Side-chain substitutions in a minibinder against a Hymenobacter sorting domain protein

A surface of β-strands and loops poses a mixed chemical problem: a binder must cover exposed nonpolar side chains while compensating any polar groups that it takes away from water. The site studied here, on a secretion system C-terminal sorting domain-containing protein from Hymenobacter, interspersed valine, leucine and tyrosine with polar and basic residues.

The target sequence, possibly a single domain of the protein, was: MTSFTATWTGKHPTLNWATASERNSAYFDVERSLDGGRTFKVVGQVTGAGTATTRTDYKYDDMTLTQATVGTVFYRLRQVDLDKKSATSVVRSVQVPAAAHTFQAGVFPNPYENTVTVQFNTLGAGPVSITVHDVLGQRLLQKTMTYNAAGEQELKLPQATSWPVGVYYLTIRQGNQQKVVKMSHR

The starting binder, a helical miniprotein of 63 residues, was: SAEEEFDRLVKELARQLQEQVRQRRRRAGASRRELGLAPDPDDPEDAALFDETLAQINAIRVQ

Backbone model:
Amino acid sequence: MTSFTATWTGKHPTLNWATASERNSAYFDVERSLDGGRTFKVVGQVTGAGTATTRTDYKYDDMTLTQATVGTVFYRLRQVDLDKKSATSVVRSVQVPAAAHTFQAGVFPNPYENTVTVQFNTLGAGPVSITVHDVLGQRLLQKTMTYNAAGEQELKLPQATSWPVGVYYLTIRQGNQQKVVKMSHR
Amino acid sequence: SAEEEFDRLVKELARQLQEQVRQRRRRAGASRRELGLAPDPDDPEDAALFDETLAQINAIRVQ
């Protein structure tokens, strides 16, 4: 293995590595530690080249970090041969900034005439709730969804088409994170 | 429950918004009919109060 780096892309960690040559290489396990390097867990796997006499370049993006992960995250590779023999790489670290897990939400179109869609980013696996109140404080909608990963999400609100012209408050929650948006029906 | 407490707080903030709109309209000489109208998102002063209420709702933390 001629190089191995782990870097923060602004959204997630990315690992890059290369080999000058490979012999009987089946795959690489990508291992991650969240406890200061004491224990490592497999978070992904990348197919090896088998046998290669020239440089092979590899990349892995770790999309599985949760909103609780801030600070130093450690990575190592386990190269596994076709005969199941394995060897580990040196450990690399990535600094995950606190701002990496900013909860965002919006609605479009806004104002809406017919249909409206909620856009938000999940911060990890788990339940997300949406609540809509009118300007009198009456709850018009309560909806809970469950997601299996962090990522950008869209959710149509067909119920909103029937609500009177006016202003509404849409609240999205995941864990202890919350965002409220003003939604206008025309 | 946390959900019920959130709803209660949103309802109280909505009530405060309506009262602020009524007080502003009364000071401006509004008629009884005008005092009874809902907050108007096209009125810049009412729009500012919606934004203040939005910020207050966004600051609610329960459980």
């Amino acid at each position: 293995m001629t190089s191995f780096t782990a870097t923060w892309t602004g959204k997630h960690p990315t690992l890059n590595w290369a080999t000058a040559s490979e012999r009987n290489s089946a795959y690489f396990d990508v291992e991650r530690s969240l406890d200061g390097g004491r224990t490592f867990k497999v978070v992904g796997q990348v197919t090896g080249a088998g046998t290669a006499t020239t440089r092979t370049d590899y990349k892995y993006d770790d999309m599985t970090l949760t909103q609780a992960t801030v600070g130093t995250v450690f990575y190592r590779l386990r190269q596994v041969d076709l005969d199941k023999k394995s060897a580990t790489s040196v450990v690399r670290s990535v600094q995950v900034p606190a701002a990496a897990h900013t909860f965002q939400a919006g609605v479009f179109p806004n104002p809406y005439e017919n249909t409206v869609t909620v856009q938000f980013n999940t911060l990890g696996a788990g339940p997300v709730s949406i609540t809509v109140h009118d300007v009198l404080g009456q709850r018009l909608l309560q909806k809970t969804m469950t997601y299996n990963a962090a990522g950008e999400q869209e959710l149509k609100l067909p119920q909103a088409t029937s609500w009177p012209v006016g202003v509404y408050y849409l609240t999205i929650r995941q864990g202890n994170q919350q965002k409220v948006v003003k939604m206008s029906h025309r | 429950s946390a959900e019920e407490e959130f709803d209660r707080l949103v309802k109280e903030l909505a009530r405060q918004l309506q009262e602020q709109v009524r007080q502003r309209r009364r000071r401006a000489g509004a008629s009884r009919r005008e005092l009874g109208l809902a907050p108007d998102p096209d009125d810049p002063e009412d729009a500012a109060l919606f934004d203040e209420t939005l910020a207050q709702i966004n600051a609610i933390r329960v459980q």

All structures were modelled, and each effect came from comparing predicted interfaces, with nothing measured in the laboratory. Each design made one substitution in the best design so far and was judged against it. Residues belong to the binder unless identified as the target's.

1. D7L replaced a helix 1 aspartate that hydrogen-bonded to target H133 and formed a salt bridge with target R139. The substitution was predicted to be strongly deleterious. The binder could no longer be placed reliably on the target, probably because leucine, although similar in shape, offers neither a charge nor a hydrogen-bonding group.

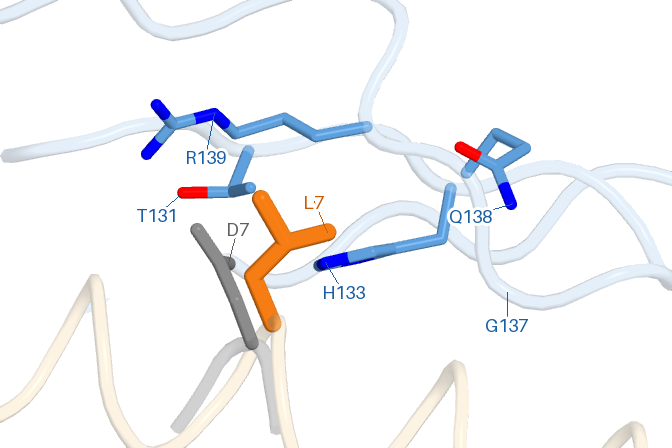
D7L laid onto the earlier design's pose, with the old side chain in gray, the new one in orange and target residues, including H133 and R139, in blue. These views use one predicted model apiece and draw its polar contacts as dashes; the text goes by what most predictions agree on, which may be fewer bonds.

2. F6G removed the helix 1 ring that rested against target H133 and T171. Predicted binding was reduced, and the bound arrangement became uncertain. Glycine would leave that surface uncovered and also tends to destabilize helices, so either effect could have contributed.

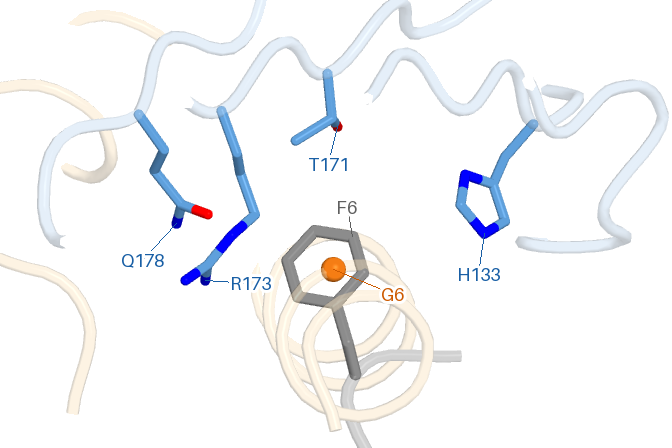
F6G beside target H133, T171, R173 and Q178.

3. L17M altered a helix 1 leucine that only grazed target Y169. Predicted affinity increased, and the substitution was carried forward. Methionine made light contact with both V135 and Y169 of the target. Its flexible, unbranched chain may have fitted better, although such marginal contacts do not fully explain the gain.

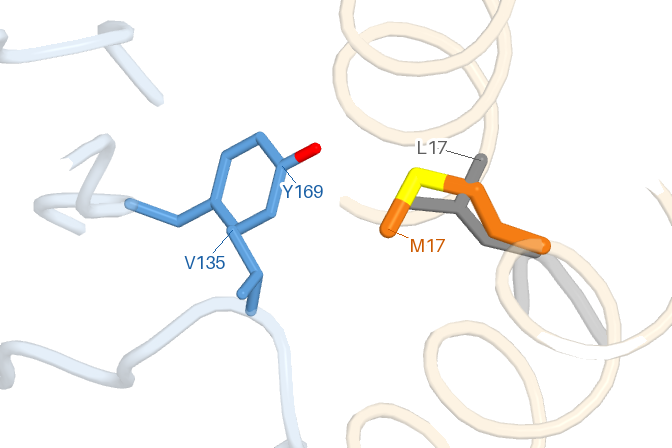
L17M with target V135 and Y169.

4. N58D put a charge on a helix 3 residue that lay against target V180, hydrogen-bonded to its backbone and made a main-chain hydrogen bond with target Q178. The change was predicted to be neutral, and asparagine stayed. Aspartate preserved all these contacts, suggesting that a side-chain oxygen served equally well in an amide or a carboxylate.

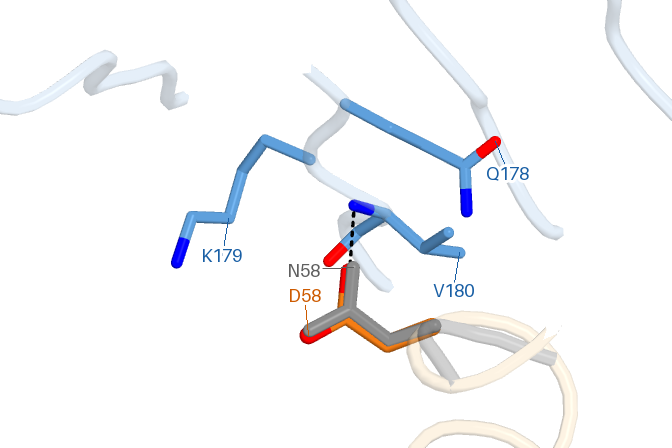
N58D alongside target Q178, K179 and V180.

5. A14S added a hydroxyl to the helix 1 alanine that sat against target L136. Predicted affinity decreased. Serine kept that contact and added a hydrogen bond to the backbone of target G137, but the bond may not have repaid the cost of stripping water from a hydroxyl beside a nonpolar residue.

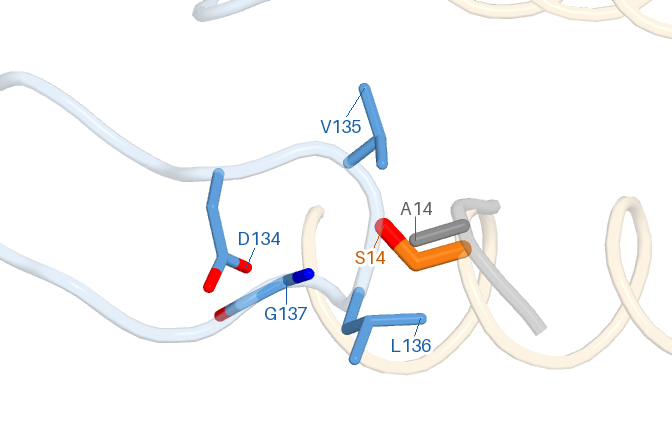
A14S with target D134, V135, L136 and G137.

6. Q18I placed a branched hydrocarbon where a helix 1 glutamine also touched target L136. Predicted binding was unchanged, and the substitution was not kept. Isoleucine met the same leucine, so this contact apparently did not depend on the amide.

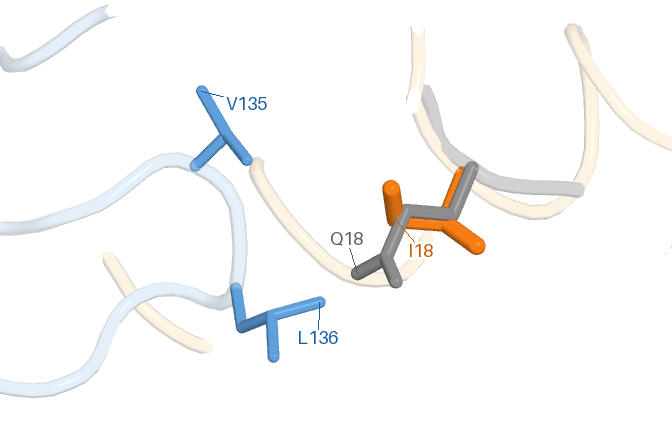
Q18I near target V135 and L136.

7. E3F exchanged a glutamate near the start of helix 1, salt-bridged to target R139, for an aromatic residue. The predicted effect was neutral, and glutamate remained. The ring lay against target S129 and Q142, and this new packing may have roughly offset the lost ion pair.

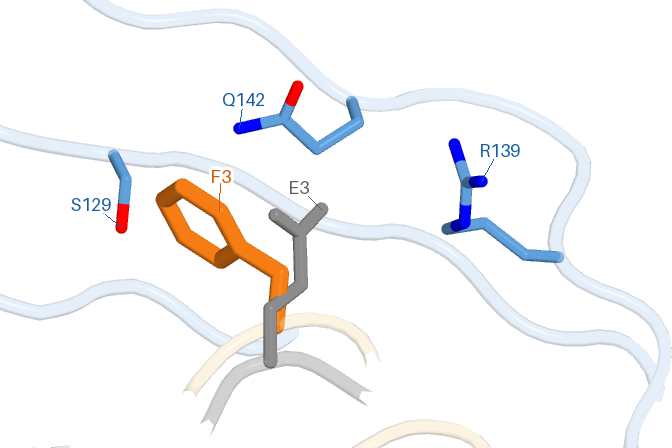
E3F with target S129, R139 and Q142.

8. E3Q turned the same glutamate, the partner of target R139, into its uncharged amide. Predicted binding was improved, making this the best design so far. Glutamine hydrogen-bonded to target T131 and Q142 and lay against the latter, while D7 lost its packing with target R139 but kept the salt bridge. An amide can both donate and accept hydrogen bonds, which plausibly suited these neutral polar partners.

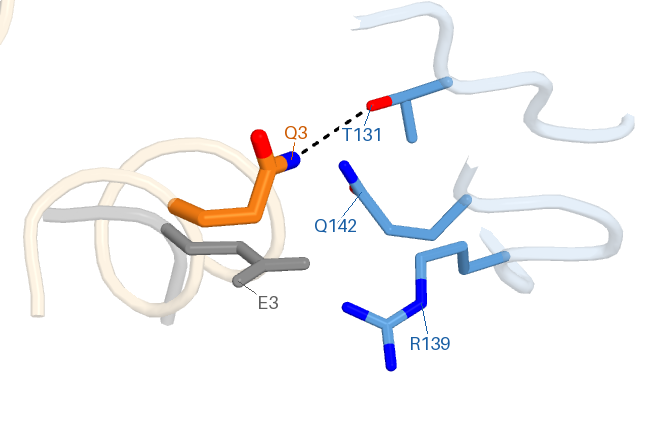
E3Q with target T131, R139 and Q142.

9. N58Q lengthened by one methylene the asparagine that bonded to target Q178 and V180. Predicted affinity was unchanged, and asparagine was retained. Glutamine maintained the contacts and added a hydrogen bond to the backbone of target Q178, a gain perhaps cancelled by the cost of ordering a longer chain.

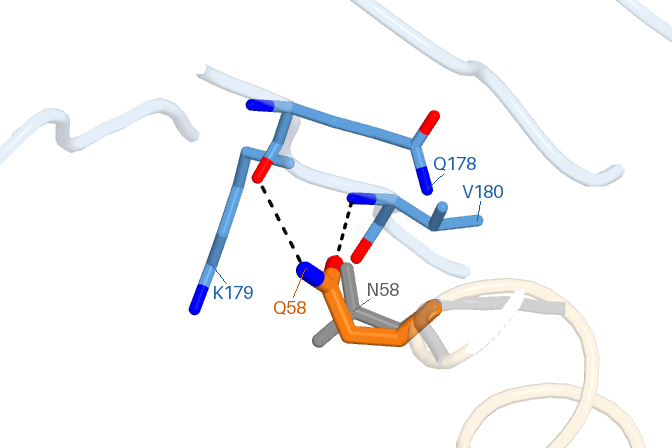
N58Q beside target Q178, K179 and V180.

10. F6Y added a hydroxyl to the ring that covered target H133 and T171. This was predicted to be deleterious. Tyrosine kept both contacts, reached target R173 and hydrogen-bonded to target T171. Elsewhere, M17 lost touch with target V135, and F50 lost a backbone hydrogen bond to target Y169. Accommodating the hydroxyl may have shifted the binder, but the contacts alone did not settle the cause.

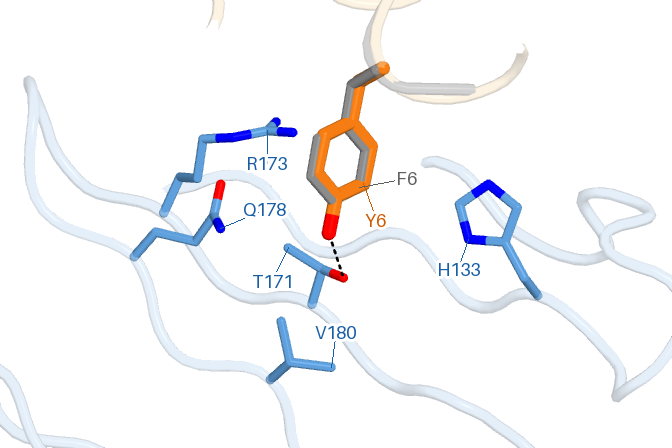
F6Y among target H133, T171, R173, Q178 and V180.

11. A47M extended a helix 3 alanine that had no consistent contact with the target. The substitution was predicted to be strongly beneficial and joined L17M and E3Q in the best design so far. Methionine reached target V167, P39 gained contact with target V135, and F50 settled against target Y168 and Y169. The longer chain probably completed a nonpolar cluster. The two contacts lost in design 10 were lost here too, suggesting that neither was essential.

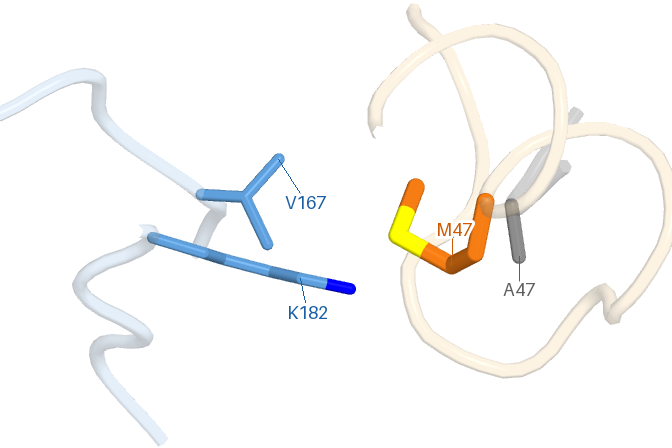
A47M with target V167 and K182.

12. Q3D introduced a short acid in place of the glutamine that, at this stage, simply rested against target Q142. Predicted binding was reduced, even though aspartate formed a salt bridge with target R173. Both acids tried here fared worse than glutamine, which implied that an ion pair at this position was worth less than the amide's fit against target Q142.

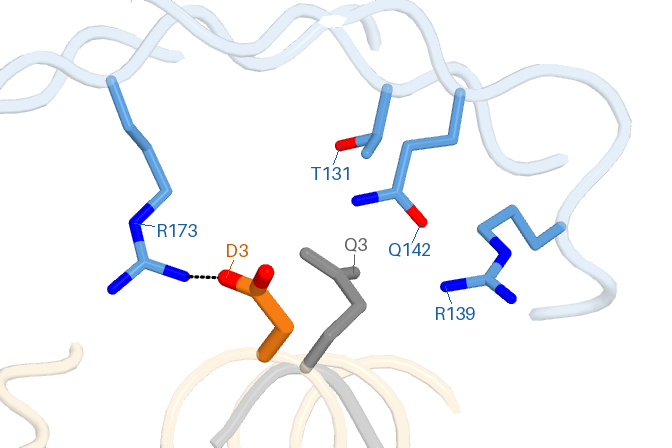
Q3D with target T131, R139, Q142 and R173.

13. D51L removed the helix 3 carboxylate that paired with target K182. Predicted affinity decreased sharply, and no dependable binding mode emerged. As at position 7, the likely cause was the loss of an anchoring salt bridge that leucine could not replace.

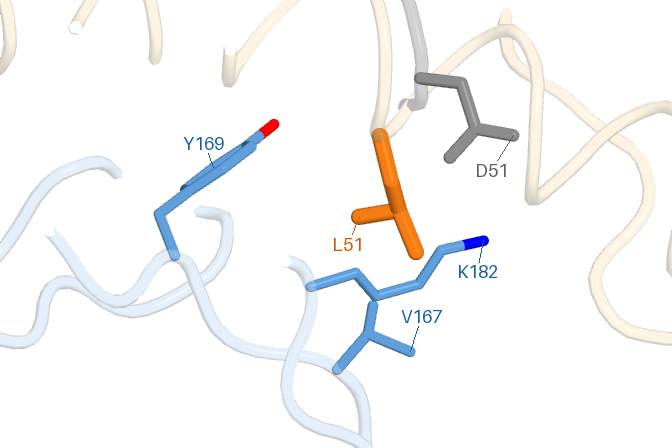
D51L superimposed on the earlier design's pose, with target V167, Y169 and K182.

14. K11Q neutralized a helix 1 lysine that skimmed the target loop at L136, G137 and Q138. Predicted binding was unchanged, so lysine stayed. Glutamine lay against target G137, and the positive charge seemed to matter little at this peripheral position.

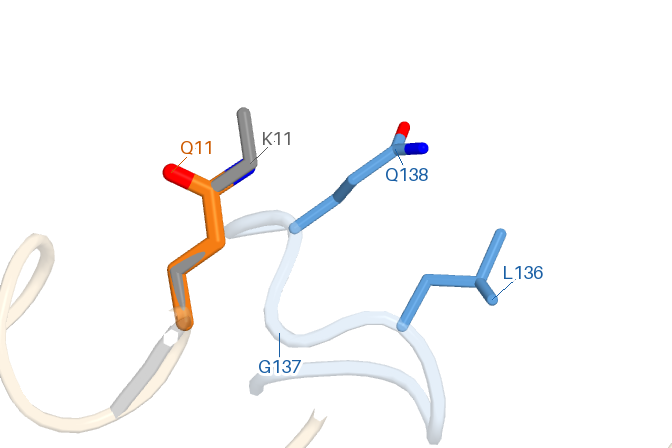
K11Q next to target L136, G137 and Q138.

15. N58I put a nonpolar side chain in place of the asparagine that hydrogen-bonded to target Q178 and V180. Predicted binding was greatly reduced. Isoleucine still touched target V180, but both hydrogen bonds disappeared and L54 lost contact with target K182. Since aspartate and glutamine were tolerated, the position probably required a side-chain oxygen to engage the target backbone.

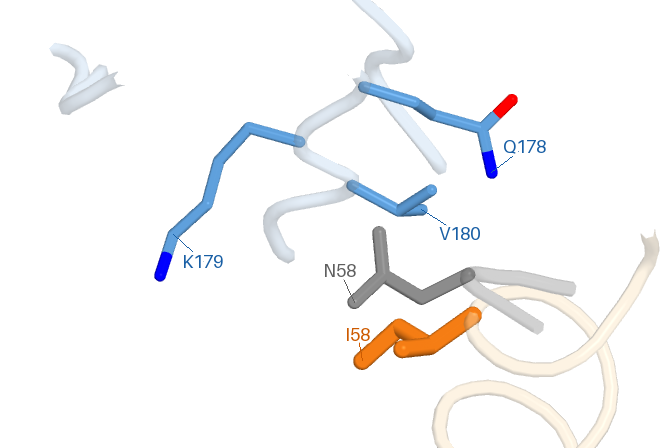
N58I alongside target Q178, K179 and V180.

16. A14L enlarged the alanine that abutted target L136. The substitution was predicted to be highly deleterious. Leucine contacted target Y169 instead, and the contacts of helix 1 were rearranged: F6 left target H133 and T171 for target Q178, Q3 left target Q142 for target R173, and D7 gained a salt bridge with that arginine. The bulkier residue apparently displaced the helix. Together with A14S, this suggested a need for a side chain both small and nonpolar.

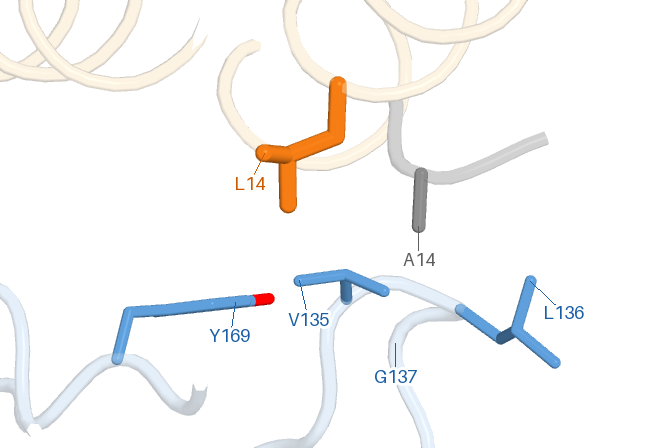
A14L with target V135, L136, G137 and Y169.

17. N58Q, now in the presence of M47, again lengthened the asparagine bonded to target Q178 and V180. It was predicted to be neutral and was not adopted. Glutamine added a hydrogen bond to the backbone of target Q178 and a contact with target K179, while Q3 regained its bond to target T131. Asparagine presumably already supplied the interactions that mattered.

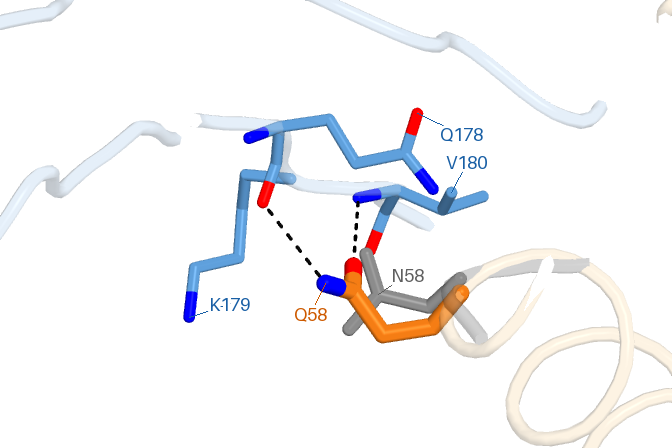
N58Q in the M47 background, with target Q178, K179 and V180.

18. L54W placed an indole where a helix 3 leucine nestled among target Y169, V180, V181 and K182. Predicted affinity decreased markedly. Tryptophan hydrogen-bonded to the backbone of target V180 but lost contact with target V181, and F50 came away from target Y168. The rigid ring was probably too large for a space that leucine filled well.

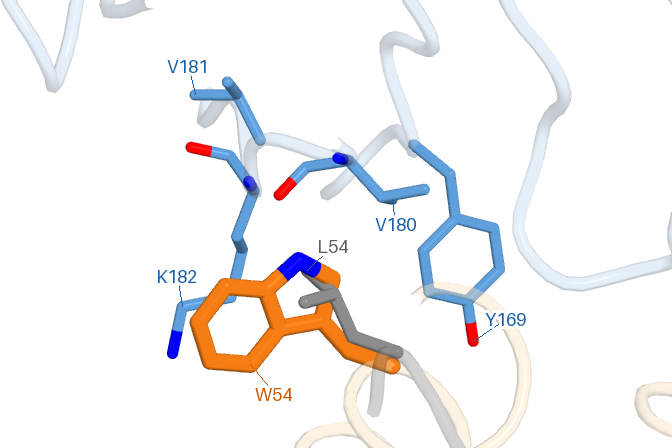
L54W among target Y169, V180, V181 and K182.

The best design overall was design 11, carrying E3Q+L17M+A47M, whose predicted binding was greatly improved over the start and whose interface was modelled with confidence. Its sequence was: SAQEEFDRLVKELARQMQEQVRQRRRRAGASRRELGLAPDPDDPEDMALFDETLAQINAIRVQ

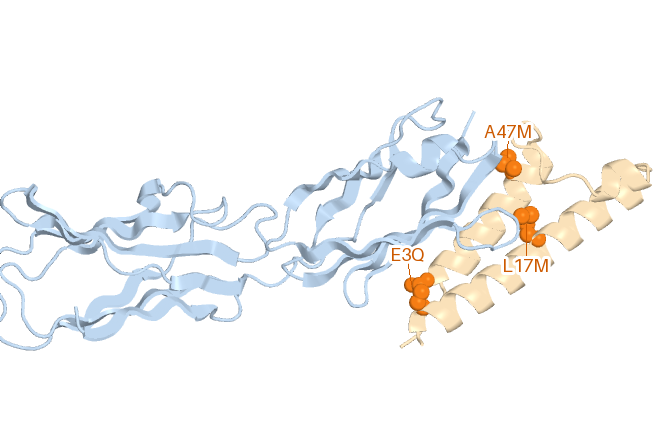
The whole final complex, with the target in pale blue, the binder in pale orange and the side chains of E3Q+L17M+A47M as orange spheres.

The predictions favored a binder that covered the target's nonpolar patch of V135, V167, Y169 and V180 with M47, F50, L54 and I57 from helix 3, assisted by the loop prolines P39 and P41. On helix 1 they favored phenylalanine at position 6 against target H133 and T171, alanine at 14 against target L136, methionine at 17, and a neutral amide at 3 beside target Q142. The apparent polar anchors were D7, paired with target H133 and R139, D51, paired with target K182, and a hydrogen-bond acceptor at 58 facing the backbone of target V180. Positions 11 and 18 tolerated the substitutions tried. The predictions disfavored replacing any of those anchors with a hydrocarbon, adding bulk at 14 or 54, adding a hydroxyl at 6 or 14, removing the ring at 6, or placing an acid at 3, even where the change brought a new hydrogen bond or salt bridge.